Client: Here is the target, the terminase small subunit from Turicibacter sanguinis: MREEWLLMEKIAELMFKGEEIPRDKRADFYLIQECLKILELVEECGGFRLNDRQTIFCLLYPYMNFNALKSYIVAYQTTYKNANRNAYKVLQSLKVKVVMQEITKFVFHCRVNGWEKTKEIYDLG

And here is the starting design, a 70-residue minibinder: MLSEEEKEEIRMAYFLIFILLQYKAKRLKEKGGDEEKLERIEKLMEKVISKFPPEEREEARKLFDSFYNQ

A model of the two together, with the target as the first chain:
Amino acid sequence: MREEWLLMEKIAELMFKGEEIPRDKRADFYLIQECLKILELVEECGGFRLNDRQTIFCLLYPYMNFNALKSYIVAYQTTYKNANRNAYKVLQSLKVKVVMQEITKFVFHCRVNGWEKTKEIYDLG
Amino acid sequence: MLSEEEKEEIRMAYFLIFILLQYKAKRLKEKGGDEEKLERIEKLMEKVISKFPPEEREEARKLFDSFYNQ
């Protein structure tokens, strides 16, 4: 338990200093970091805000390998039964849909063209 | 009922979000001038910490505060 929290603190320090984080964590942290930047950009351009649960859902979606059911269960802390009924409704929200579309485009572009070229196009620093 | 593997995956997802928000909050504090965005990140961090087991929340808060104030 304490070891996990110490590891997380170390990773945050490395990211803040711009230093290389451990290889086994690197892709996951870079992915979710860029997803948050994209989410904020889409919100600013669209003049809207997602609520906290919608935000968590969108950040987790690519990490959960685009599994809406898992993402819903985590973000809404609910059962498989409730998620089967309701997860697709989250994706039907216009706000969530727009954010998810842009995140998906980013991830797909990264898979085809690599991180560096994708970051330049999206001006994500 | 979630499997043990699914529970661990969820736990790792919240760890990743915790680290992201910790980093973002510190960057916003040092950059300055974006109080609304900083407040949103801090509020979202409170929600994320609440998703960890109760016995871990005090440690999570202390680690965030320590990192944020460095």

How does it sit?

Consultant: Every structure and outcome I describe is computed, not measured. The binder has three helices. The first lays I10, A13, Y14, L16, I17 and L20 against a largely hydrophobic surface that includes the target's I32, I56, L60, Y63 and V74. The second faces charged target residues such as E43 and D52, and the third rests on target W5 and F16.

Client: What does E6R+Q22E do to the binder?

Consultant: E6 packs against and hydrogen-bonds to target Y80, while Q22 grazes target M8 and A12. The pair is predicted to be severely damaging, leaving no reliable pose. Arginine may be repelled by nearby target K70, though either mutation could be responsible.

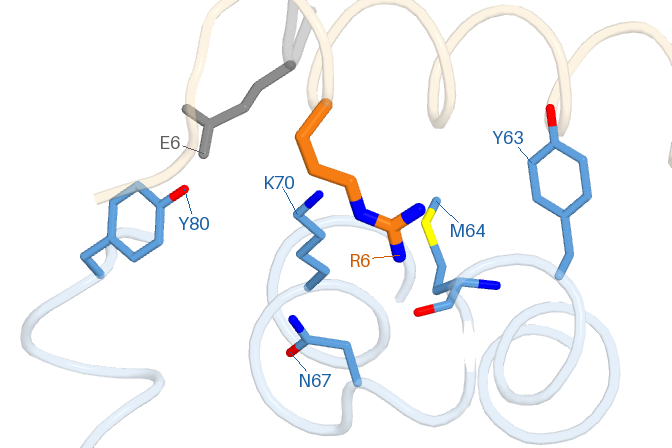
E6R near target K70 and Y80, with the old side chain gray, the new one orange and target residues blue. These views use one predicted model apiece and draw its polar contacts as dashes; some don't hold up in repeat predictions, and the text doesn't count them.

Client: F18 and L63 both lean on target W5. What about F18W+L63H?

Consultant: The modelled interaction gets weaker. Both keep that contact and H63 hydrogen-bonds to target E9, but elsewhere E6 loses target Y80 and Y14 loses target I56, which may outweigh the gain.

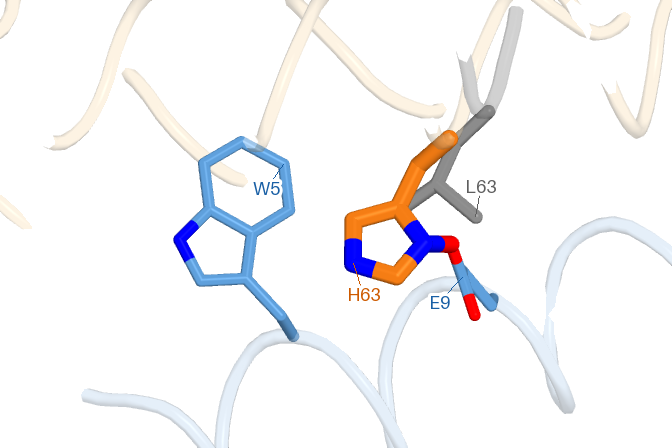
L63H beside target W5 and E9.

Client: And L16Y+A60P?

Consultant: L16 nestles among target D28, F29, I32 and Y63, and A60 touches target W5. This mutant underperforms in silico. Tyrosine adds target M8 and proline keeps W5, but L20 leaves target L36. The larger ring may crowd its neighbours, or proline may distort the third helix.

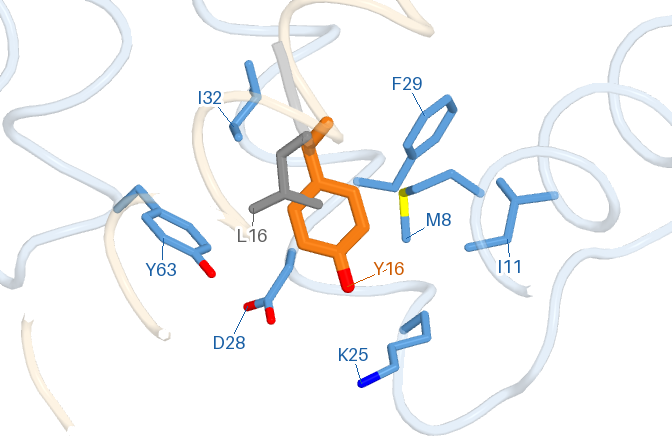
L16Y among target M8, F29, I32 and Y63.

Client: How does K37R+F52M fare?

Consultant: K37 touches target E40 and forms a salt bridge with target E44, while F52 lies against target W5. The mutations are predicted to be damaging. R37 sits near the like-charged target R49 instead, and M52 hardly reaches W5, so both probably give up useful contacts.

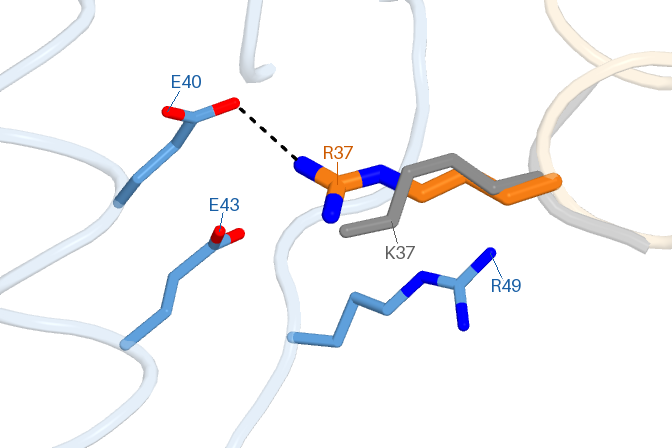
K37R with target E40, E43 and R49.

Client: What happens with E6D+K24R?

Consultant: E6 has its hydrogen bond to target Y80, and K24 touches target L36 and pairs with target E40. The modelled interaction gets stronger, so this becomes the parent sequence. D6 forms a salt bridge with target K70, and I10 gains target K70 and I73. R24 keeps lysine's partners, though near target K37. The shorter acid may let the helix settle closer, but I can't separate the two mutations.

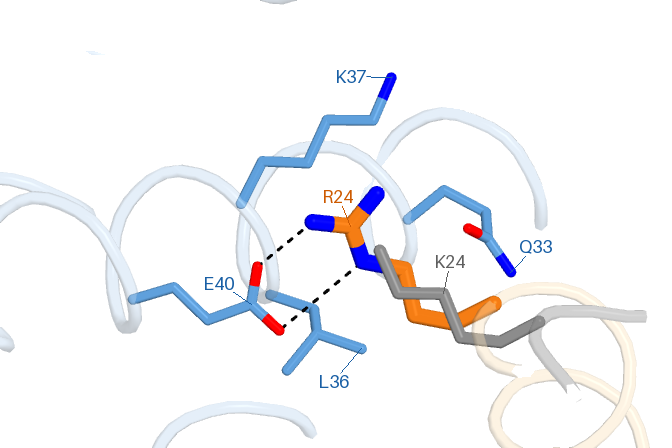
K24R near target L36, K37 and E40.

Client: K31 skims target G125, and F67 covers target A12, E13 and F16. What of K31Y+F67I?

Consultant: It underperforms the parent sequence in silico. Y31 finds no lasting partner and I67 retains only F16, so losing the broad aromatic surface plausibly contributes.

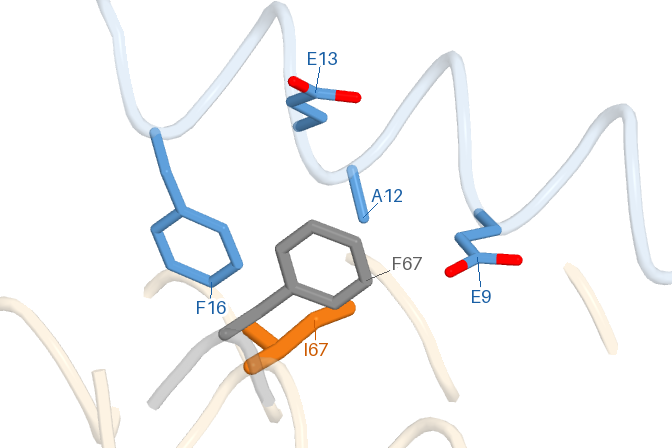
F67I beside target A12, E13 and F16.

Client: And I19R+R40F?

Consultant: I19 touches target A12. R40, despite lying against target R49, pairs with target E43 and hydrogen-bonds to target T55 and the L50 backbone. The predicted damage is large, with no dependable pose. Phenylalanine cannot make those polar links, and R19 would bring charge to a nonpolar patch.

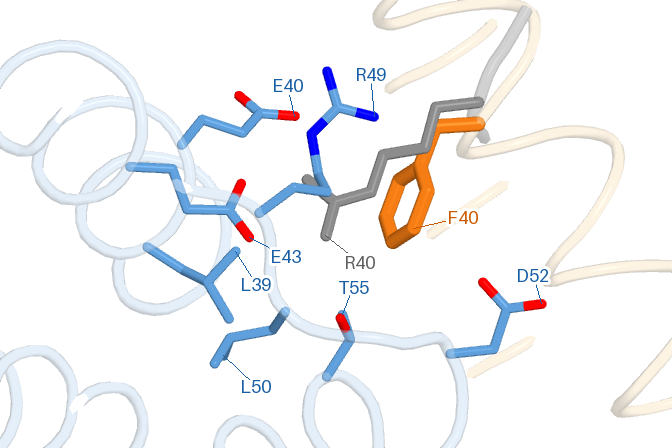
R40F near target E43, R49, L50 and T55.

Client: How about Y14W+I41R?

Consultant: Y14 rests on target V74 and Q77, and I41 on target L36. The modelled interaction gets much weaker. R41 gains a salt bridge to target E40, but W14 keeps only V74, and A13 loses target M64. The bulkier residues may disturb how the binder seats.

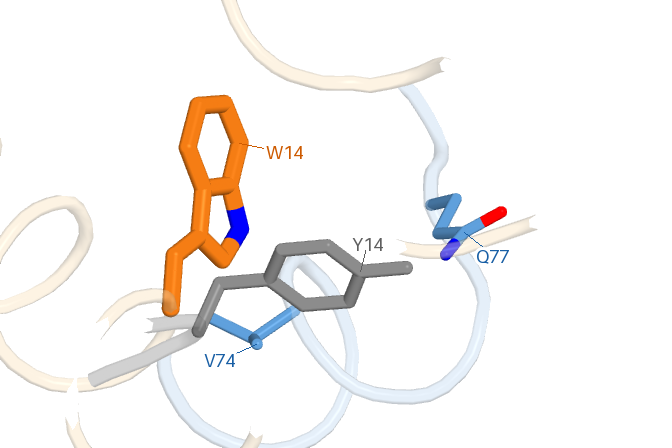
Y14W beside target V74 and Q77.

Client: What do you make of I17A+L44I+K62E?

Consultant: I17 contacts target I56, L59 and L60, L44 contacts target D52 and I56, and K62 has no regular partner. The mutant outperforms in silico and becomes the parent sequence. The pose shifts: A17 only brushes the target, I44 meets target D52 and R53, and E62 stays free. L16 gains target L60, and Y14 hydrogen-bonds to the target's I73 backbone. Less bulk at 17 may allow this reseating, though that mutation isn't isolated.

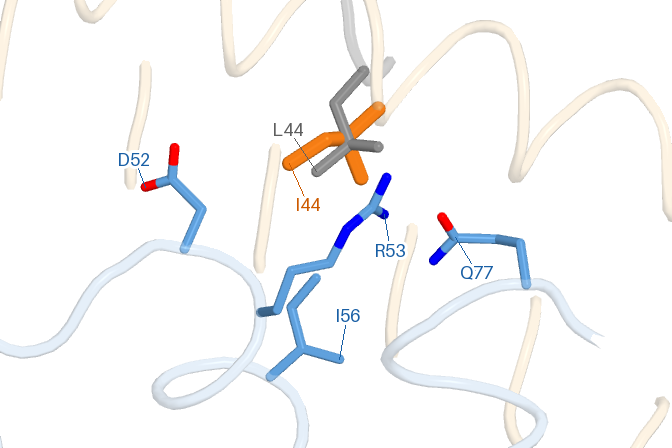
L44I with target D52, R53 and I56.

Client: What about M1V+I10R?

Consultant: The M1 backbone hydrogen-bonds to target Y80, and I10 fits against target K70, I73 and V74. This is predicted to be highly damaging, and no convincing pose emerges. Arginine would put a positive charge on nonpolar surface beside K70, a likely mismatch.

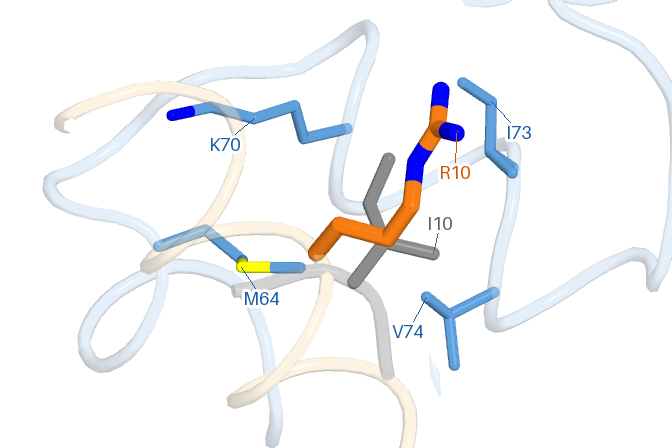
I10R among target K70, I73 and V74.

Client: And I10M+A13V?

Consultant: I10 has those same partners, while A13 tucks against target L60, M64 and V74. The mutant underperforms badly in silico, without a trustworthy pose. Both replacements are hydrophobic, so shape probably matters: valine may be too large, or methionine too flexible.

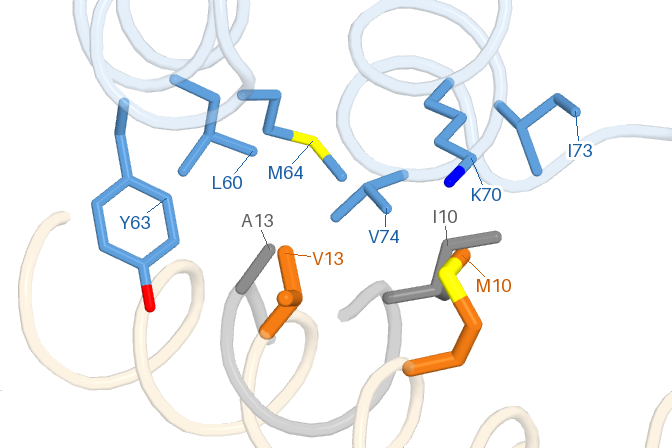
A13V and I10M near target L60, M64, I73 and V74.

Client: F15 has no consistent partner in this parent sequence, and I44 touches target D52 and R53. How does F15L+I44K do?

Consultant: The modelled interaction gets far weaker, and the binder moves. L15 reaches target L14, but K44 holds nothing steadily and L16 loses target Y63. An acid nearby does not guarantee a salt bridge, and target R53 may repel the lysine.

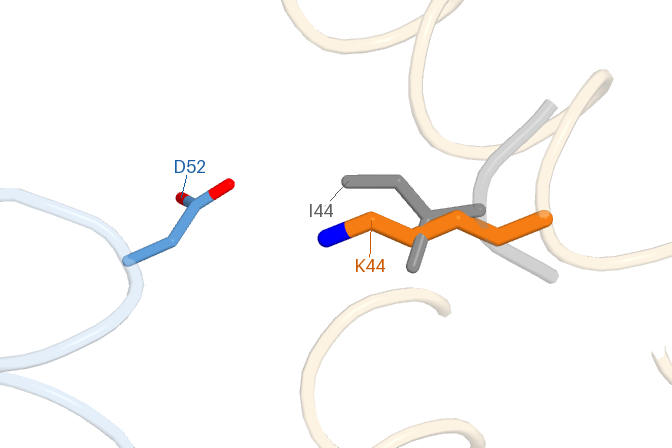
I44K near target D52.

Client: What does K51M+E55Q give?

Consultant: K51 lies along target Q77, while E55 makes no lasting contact. The pair is predicted to be very damaging. M51 keeps Q77, but the pose shifts, and Y14 loses both Q77 and its bond to the target's I73 backbone. The mutated residues' own contacts don't explain this.

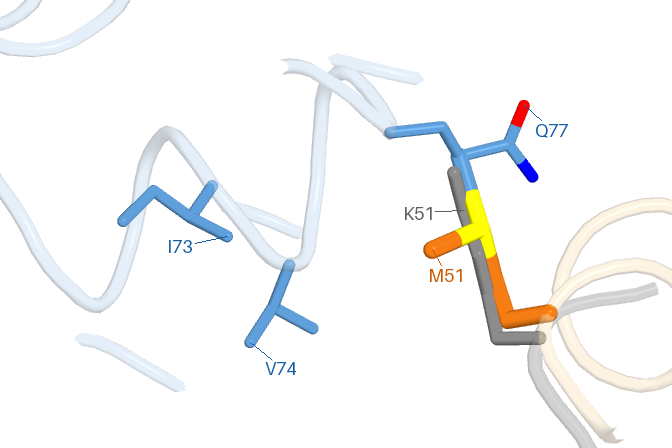
K51M with target I73, V74 and Q77.

Client: And L16I+L21P+E55L?

Consultant: L16 sits among target F29, I32, L60 and Y63, L21 touches target I56, and E55 is free. This underperforms heavily in silico, with no credible pose. Proline probably disrupts the main binding helix, and isoleucine's branching may also fit poorly.

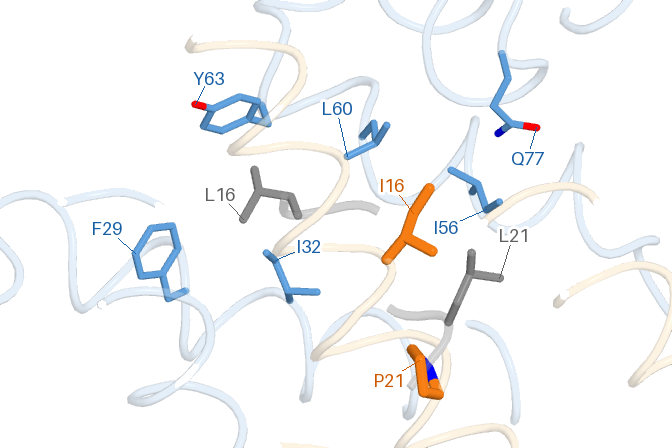
L16I and L21P near target F29, I32, I56, L60 and Y63.

Client: What about L2V+R40Q+F67D?

Consultant: L2 contacts target I73 and Y80, R40 now just grazes target D52, and F67 has no stable partner. The modelled interaction weakens sharply, and the pose becomes uncertain. Valine may fall short of leucine's reach, but these few contacts don't explain so large a loss.

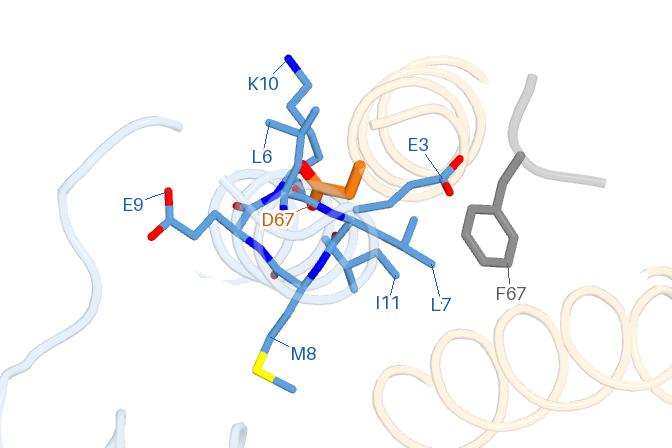
F67D near target L7, K10 and I11.

Client: L21 touches target I56, while Q22 and L63 have no steady partners. How does L21R+Q22A+L63M compare?

Consultant: It is predicted to be damaging. R21 keeps I56, pairs with target D52 and hydrogen-bonds to the target's A75 backbone, while A22 and M63 stay free. However, I19 loses target I11 and I44 loses target R53. The polar gains may not repay the lost packing and the cost of shielding a charge from water.

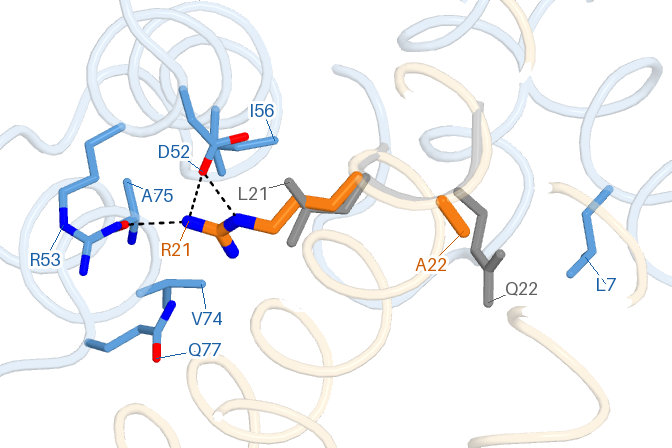
L21R and Q22A with target L7, D52, I56 and A75.

Client: And I10T+I19M?

Consultant: I10 packs with target K70, I73 and V74, and I19 with target I11. The modelled interaction gets drastically weaker, with no settled pose. Arginine, methionine and threonine at 10 all accompany this result, suggesting that isoleucine's shape and nonpolar character both count, although each comes with another mutation.

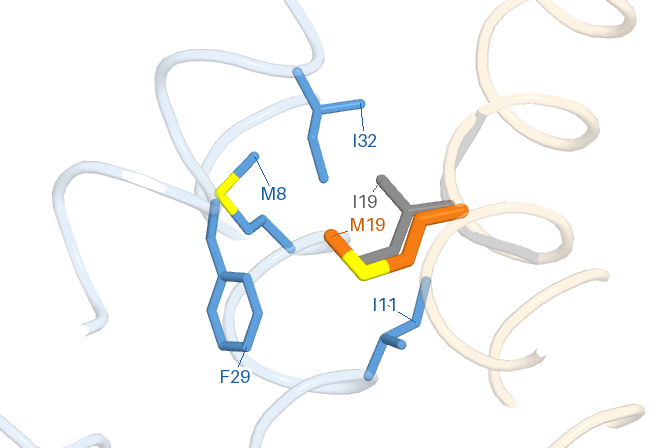
I19M near target I11, F29 and I32.

Client: What happens with A13L+R24M+K31I?

Consultant: A13 faces target L60, M64 and V74. R24 touches target T55 and forms salt bridges with target E40, E43 and D52, while K31 skims E40. The mutant underperforms severely in silico and has no reliable pose. Methionine cannot pair with those acids, and leucine, like valine, may overfill position 13.

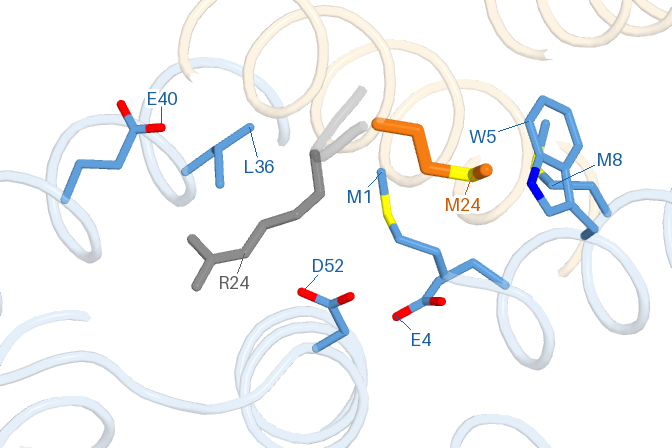
R24M with target L36, E40 and D52.

Client: How about L20I+E56Y?

Consultant: L20 rests on target L59 and L60, and E56 has no regular contact. The pair is predicted to be advantageous and becomes the parent sequence. I20 adds target I32 and I56, while Y56 and F15 both pack against target L14. Either extension of the hydrophobic contact could account for the gain.

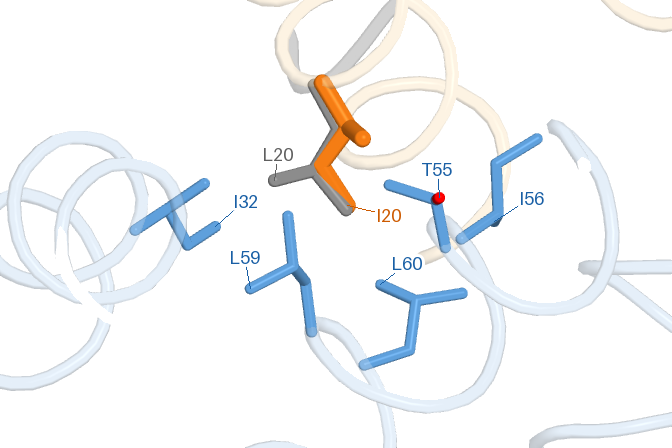
L20I among target I32, I56, L59 and L60.

Client: Which design comes out best overall?

Consultant: That one, carrying E6D+K24R+I17A+L44I+K62E+L20I+E56Y. It far outperforms the starting design in silico, with a confidently predicted interface. Its sequence is: MLSEEDKEEIRMAYFLAFIILQYRAKRLKEKGGDEEKLERIEKIMEKVISKFPPEYREEARELFDSFYNQ

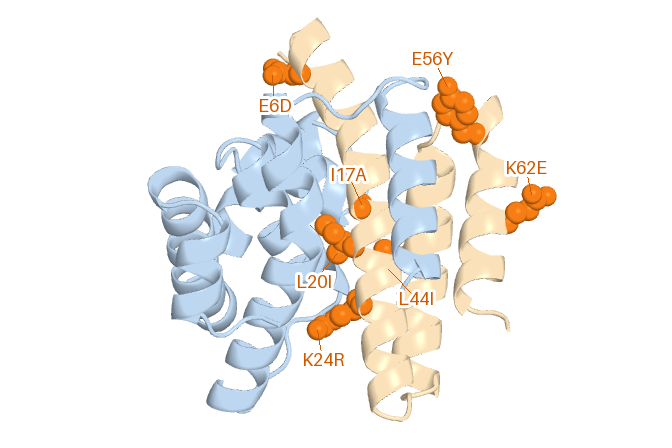
The whole final complex, with the target pale blue, the binder pale orange and side chains that differ from the start as orange spheres.

Client: So what does this target want from a binder?

Consultant: The mutations come in groups, so each preference is an inference. The predictions favor an unbroken first helix with closely fitted hydrophobic residues: I10 against target I73 and V74, L16 against target F29, I32 and Y63, I19 against target I11, and I20 against target I56, L59 and L60. They favor alanine at 13 and 17, and tyrosine at 14 to hydrogen-bond with the target's I73 backbone. Around that core, they favor aspartate at 6 for target K70, arginine at 24 for target E40 and E43, and nonpolar packing from I44 on target D52 and R53 and from F15 and Y56 on target L14.

They argue against larger residues at 13, 14 or 16, replacing I10, proline within a helix, and positive charge at 6, 10, 19, 21 or 44. A new salt bridge is not predicted to be enough when packing is lost elsewhere.